Biochemist: The target is biotin-independent malonate decarboxylase subunit beta.

Target sequence: MMAATTKTSAQSWYEASARQRIEALADAGSFHEFIGPEQRETSPHLAIFDLPQQFDDGIVIGRCRLDGASVLVAAQEGRFMGGAFGEVHGAKLTGLLRAARALDLDVLILFDTGGVRLQEANAGELAIAEIMRAVIEARQAGVRVIGLIGGRAGCYGGGSLIAGTCSSLIVSEHGRISVSGPEVIETNKGVEEFDSRDRALVWRTMGGKHRYLIGGADIFVDDEALAFRQAAIEARRIERRYDLATLEAEQKRLERRLERFGKAEDAVEIWQTIGIGAPTEIPGLPTDEFLRRTADKREDADDAR

Starting minibinder: MNNFFFLQKIGKGLVIVIFRGSPDEAYKFLNAVSLVYIESEEELEKVLKFLRDKFGYSEEELEEIKNFYYS

Backbone model:
Amino acid sequence: MMAATTKTSAQSWYEASARQRIEALADAGSFHEFIGPEQRETSPHLAIFDLPQQFDDGIVIGRCRLDGASVLVAAQEGRFMGGAFGEVHGAKLTGLLRAARALDLDVLILFDTGGVRLQEANAGELAIAEIMRAVIEARQAGVRVIGLIGGRAGCYGGGSLIAGTCSSLIVSEHGRISVSGPEVIETNKGVEEFDSRDRALVWRTMGGKHRYLIGGADIFVDDEALAFRQAAIEARRIERRYDLATLEAEQKRLERRLERFGKAEDAVEIWQTIGIGAPTEIPGLPTDEFLRRTADKREDADDAR
Amino acid sequence: MNNFFFLQKIGKGLVIVIFRGSPDEAYKFLNAVSLVYIESEEELEKVLKFLRDKFGYSEEELEEIKNFYYS
């Protein structure tokens, strides 16, 4: 990171806090932290919103402007319990999505989560289901729900399922997405097949470059808050359908991936199969070079998302 | 399980959210989530056939989806 910018603490998306990410995305001065819809007096007195960050249960929600348009935003704080979903955390996201449907406003979800809290496992799992229902209701009403993934905690477990229901996904190279986290995969396959402590393996298998290349994410950006902002503006134009024809196309594409990639042991093998020369160089490429070298090799984006 | 799903009524229609593959088999090359929206009996029958033929859904699973649609 270069120390020459006025936004040094927010320059890296990976290193930023949830509130720093919101500040970087929002038009200057436009973020207003969400205060419950039943607060008709001028008082924003939901205790959750007046408390220190640790009392916000690891998620910040509110309204802002994005390039002049009103949107709702939710940002998970990966520094608090790994961004894990608990009952209050989940309810805040569900409520935001329901408000978005009611107000006809697009939603930005800044994921940064290892999944559901062990301490609240049953309540957290119910929260995941309720959030997905709210995303689907909003999307059916015409609201775009846009996921931004590039934080330290990644987007794992129930978080990855919610991301899968979003209208579109924006990732940096750090945008790891997987239902099972690296440690679970290691447990199930054995360390010789998947070493969860091998950071390079985790990033190239679950990370944003790979997810972008296989069609699991729509926009790839540098690990830079302003790049995520620009991508979010663009993502509001992405339209998705989930009719039978789209599901059929999705299934054919997935069958082809299984046929082509099903025996691959490593993402490098997949990249070679899709025609990327010198595939071992991909993890080290700067964003502009990565996009240029892979522009014509990327798998079709998943349409049924 | 290769697939699991949950169901949601929206207006007069039904959305099926489908989670494909096991995390151990799919994590490298498949997205885990697919969606389909159904708003007519004709669409329902076509989707049920597709789920049987391509996703291997059991008759019990298909009946669950069908019952939910009409509930």

Structural biologist: Every structure and outcome here is a computational prediction, with no assay behind it.

Biochemist: What does changing the binder's phenylalanine 6 to methionine do?

Structural biologist: It is predicted to improve binding, so this mutant becomes the reference, the design we build on and compare against. On the first strand, Phe6 rests against the target's Met132, Arg133 and Ile136. Methionine trades Ile136 for Ala129, and its flexible chain may follow that helical surface better.

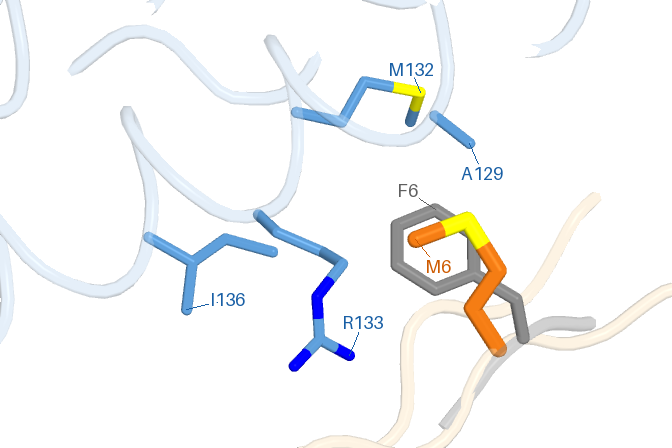
Phenylalanine 6 (gray) to methionine (orange), with target Ala129, Met132, Arg133 and Ile136 in blue. Here and below, any dashes link polar atoms that lie close in one sampled model; some don't hold up in repeat predictions, and the text doesn't count them.

Biochemist: And lysine 54 to threonine?

Structural biologist: Predicted affinity decreases sharply. Lys54, on the second helix, lies against the target's Gln251 and forms a salt bridge with its Glu255. Short, neutral threonine cannot replace that bridge, a plausible cause, though the mutant cannot be placed reliably on the target.

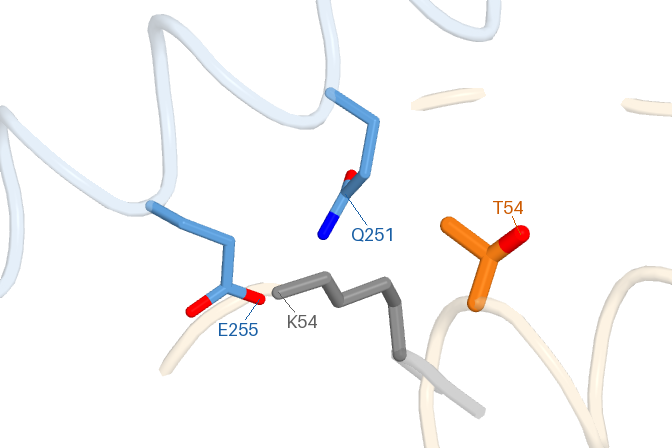
Lysine 54 to threonine, with target Gln251 and Glu255.

Biochemist: What about lysine 54 to tyrosine?

Structural biologist: This is also expected to be a much weaker binder, again with an uncertain placement. Neither a small nor a large neutral residue stands in for lysine, which suggests that its charge matters. Lys54 stays.

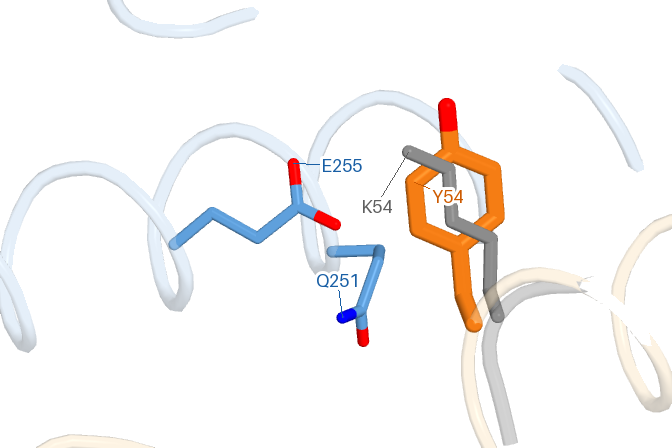
Lysine 54 to tyrosine, overlaid on the reference pose, with target Gln251 and Glu255.

Biochemist: How does leucine 30 to glycine fare?

Structural biologist: It is expected to help, and it carries forward. This loop leucine touches the target's Leu254, whereas glycine only grazes its Arg211, Ile214 and Arg257. Binder Lys28 gains target Ile270, while contacts with target Met206 and Leu161 disappear. The contacts alone don't explain the gain; perhaps glycine lets the loop settle with less strain.

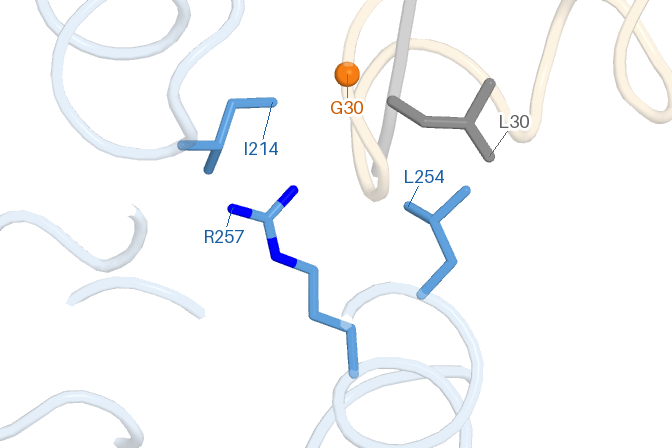
Leucine 30 to glycine, with target Ile214, Leu254 and Arg257.

Biochemist: Suppose glycine 21 goes to phenylalanine and tyrosine 27 to valine?

Structural biologist: Predicted affinity increases, making this the reference. Gly21 has no consistent partner, but Phe21 reaches from its loop to the target's hydrophobic Leu161 and Val179. On the first helix, Val27 keeps tyrosine's contact with target Thr205 and backbone hydrogen bond to His210, and adds Glu265. Binder Arg20 also gains a salt bridge with target Glu250. Burying the new ring could help, but neither substitution can be credited alone.

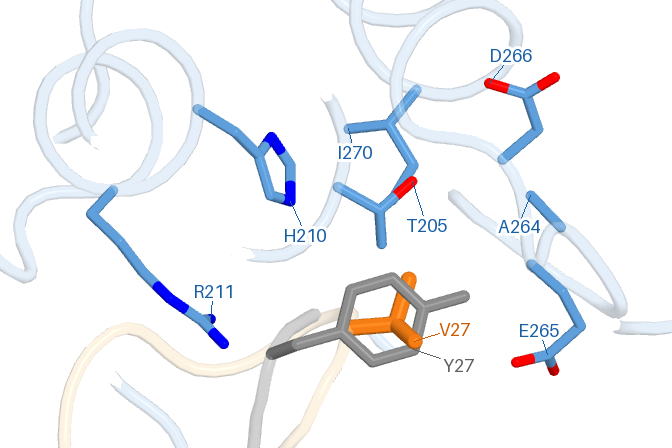
Tyrosine 27 to valine, with target residues including Thr205, His210 and Glu265.

Biochemist: What happens with glutamate 25 to glycine?

Structural biologist: It is predicted to impair binding severely, so glutamate stays. Glu25 only brushes the target's Arg211, glycine has no lasting contact, and the gains and losses elsewhere give no clear explanation. Glycine may destabilize the binder's first helix, where this residue sits.

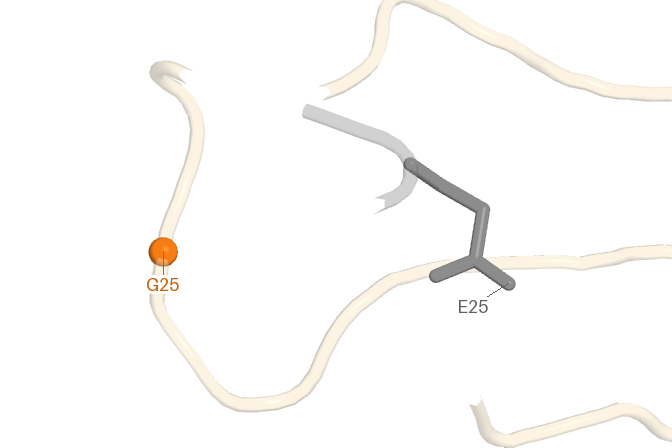
Glutamate 25 to glycine, with the reference binder overlaid on the mutant's pose and no target residue near enough to draw.

Biochemist: And arginine 20 to phenylalanine?

Structural biologist: That is expected to hurt badly. From its loop, Arg20 pairs with the target's Glu250, hydrogen-bonds to Gln251 and leans on Leu254. Phenylalanine keeps only Leu254, so the polar interactions appear to be the valuable part. Arginine remains.

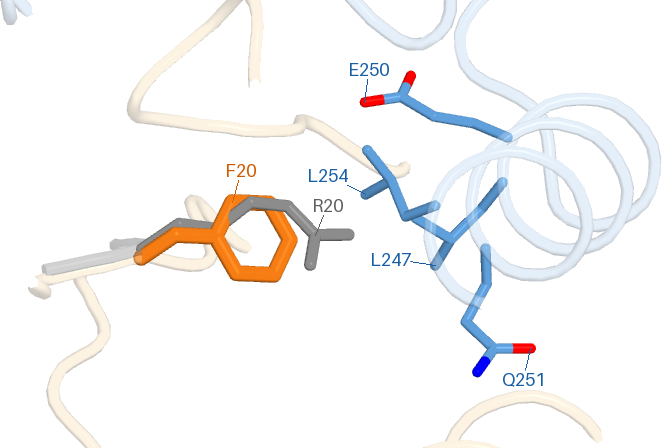
Arginine 20 to phenylalanine, with target Leu247, Glu250, Gln251 and Leu254.

Biochemist: What about leucine 35 to tyrosine?

Structural biologist: It is predicted to weaken binding greatly and is dropped. On the third strand, Leu35 nestles among the target's Ile136, Tyr242 and Arg305. Tyrosine keeps only Tyr242 of these, meeting target Arg139 and hydrogen-bonding to Gln140 instead. Binder Gln8 also loses hold of Ile136. The new bond probably cannot repay the lost hydrophobic packing.

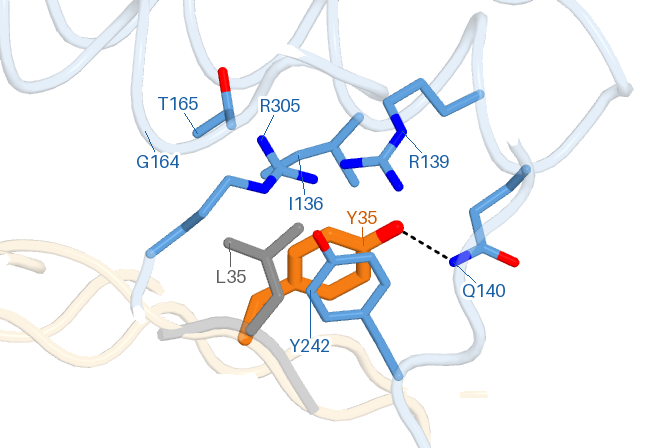
Leucine 35 to tyrosine, with target residues including Ile136, Arg139, Gln140 and Tyr242.

Biochemist: And phenylalanine 50 to leucine?

Structural biologist: Predicted affinity is essentially unchanged, so the reference stands. Phe50, on the second helix, covers the target's Leu247, Glu248 and Gln251. Leucine loses Gln251 but seems to supply enough nonpolar surface against the others.

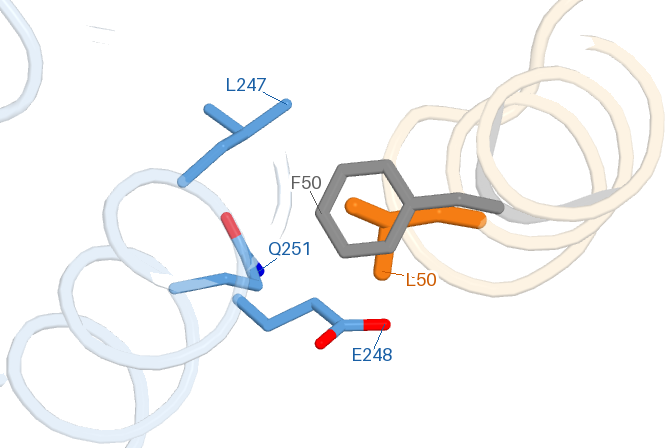
Phenylalanine 50 to leucine, with target Leu247, Glu248 and Gln251.

Biochemist: How about aspartate 24 to glycine together with alanine 32 to aspartate?

Structural biologist: This mutant is expected to be a weaker binder, and neither substitution is kept. Gly24, in the first helix, gives up a salt bridge with target Lys189. In the loop, Ala32 skims the target's Leu161 and Val179, whereas Asp32 bridges to its Arg253 and Arg257 and touches Leu254. Binder Phe21 also loses Leu161. Those losses, or a looser helix, may outweigh the new bridges, but the two effects cannot be separated.

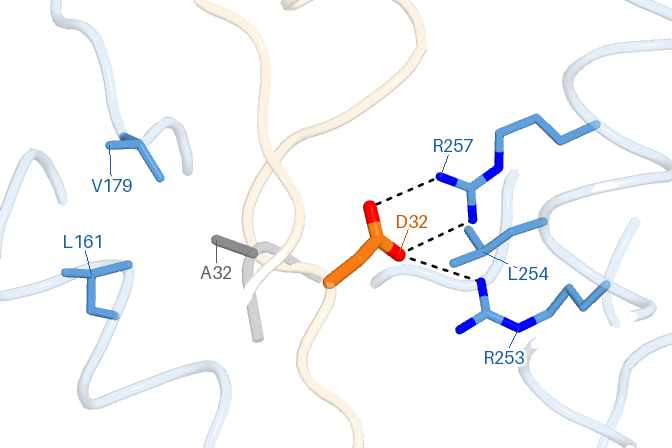
Alanine 32 to aspartate, with target Leu161, Val179, Arg253, Leu254 and Arg257.

Biochemist: And arginine 20 to alanine with glycine 30 to phenylalanine?

Structural biologist: Predicted affinity decreases steeply, so the reference holds. Ala20 retains target Leu254 but loses the bonds to Glu250 and Gln251. Where Gly30 hardly meets the target's Ile214 and Gly216, Phe30 presses on its Ile177, Arg211 and Gly216, with a backbone hydrogen bond to Arg257, and the binder shifts. Lost charge, added bulk or both could be responsible.

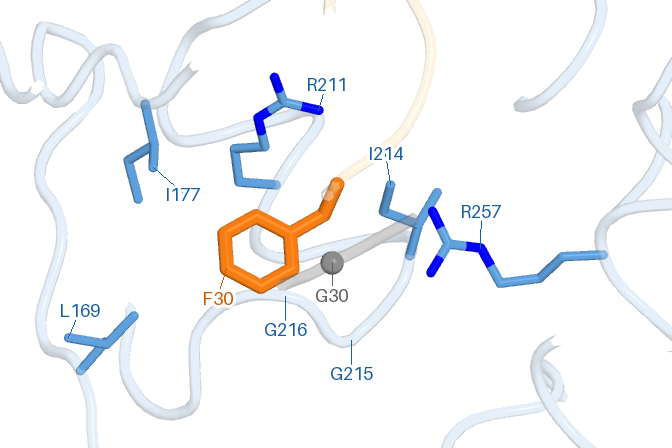
Glycine 30 to phenylalanine, with target residues including Ile177, Arg211, Gly216 and Arg257.

Biochemist: What does glycine 30 to aspartate do?

Structural biologist: It is predicted to impair binding, so glycine stays. Aspartate fits against target Ile214, Gly215 and Gly216 and forms salt bridges with Arg253 and Arg257, although binder Met6 loses target Met132 and binder Val36 loses target Leu244. Since glycine also outperforms leucine, this loop may need its small size or backbone freedom more than extra contacts.

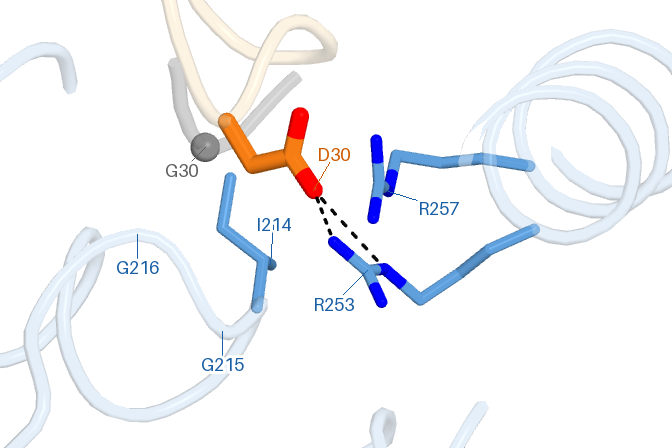
Glycine 30 to aspartate, with target Ile214, Gly215, Gly216, Arg253 and Arg257.

Biochemist: And serine 34 to valine?

Structural biologist: The substitution is expected to hurt and is set aside. Ser34, on the third strand, hydrogen-bonds to the target's Glu250. Valine has no hydroxyl and only grazes target Leu247, Glu250 and Ala304, while binder Arg20 loses its bond to Gln251. This spot seems to prefer a polar partner.

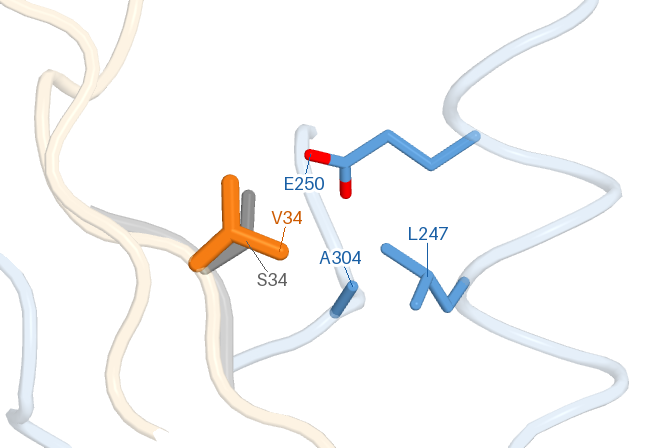
Serine 34 to valine, with target Leu247, Glu250 and Ala304.

Biochemist: What about valine 27 to isoleucine?

Structural biologist: Binding is predicted to stay about the same, and valine is retained. Both touch the target's Thr205 and Glu265 and make the backbone hydrogen bond to His210, so the extra carbon apparently adds little.

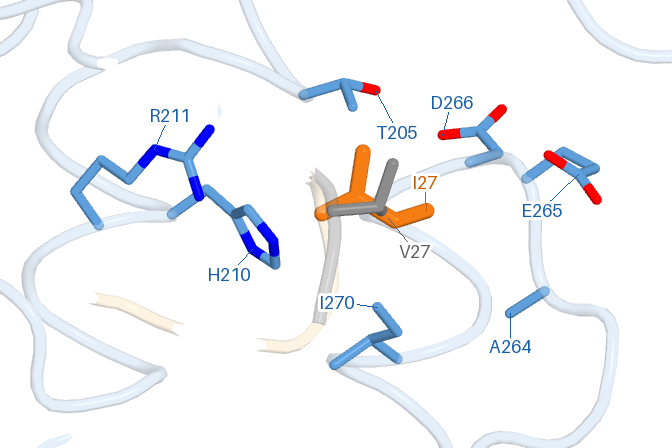
Valine 27 to isoleucine, with target residues including Thr205, His210 and Glu265.

Biochemist: Which design comes out best overall?

Structural biologist: The one combining phenylalanine 6 to methionine, glycine 21 to phenylalanine, tyrosine 27 to valine and leucine 30 to glycine. It is expected to be a much stronger binder than the starting design, and its interface is modelled with confidence.

Its sequence: MNNFFMLQKIGKGLVIVIFRFSPDEAVKFGNAVSLVYIESEEELEKVLKFLRDKFGYSEEELEEIKNFYYS

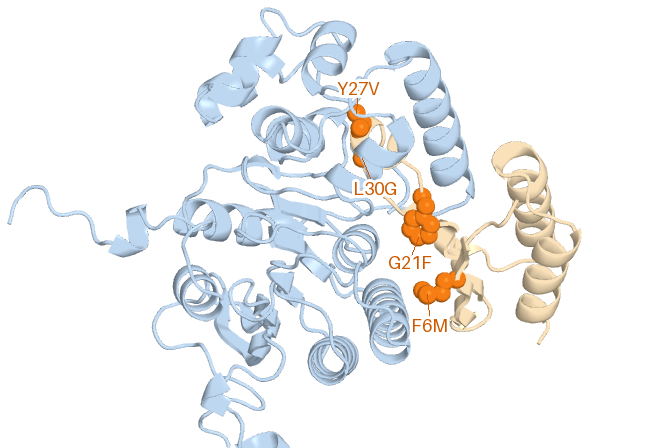
The final complex, with the target pale blue, the binder pale orange and the substituted side chains as orange spheres.

Biochemist: So what does this target want from a binder?

Structural biologist: The predictions favor nonpolar side chains around the target helix bearing Met132 and Ile136, with methionine at binder position 6 and leucine at 35. They also favor the binder's Phe21, against target Leu161 and Val179, in combination with Val27. Facing the target's Glu250, Gln251 and Glu255, they call for positive charges at 20 and 54 and a hydroxyl at 34. Position 30 does best as glycine, while 27 tolerates isoleucine and 50 tolerates leucine.

They argue against removing those polar partners, putting tyrosine at 35 or introducing glycine into the first helix, most clearly at 25. New salt bridges to the target's Arg253 and Arg257 bring no net predicted gain in either mutant that forms them.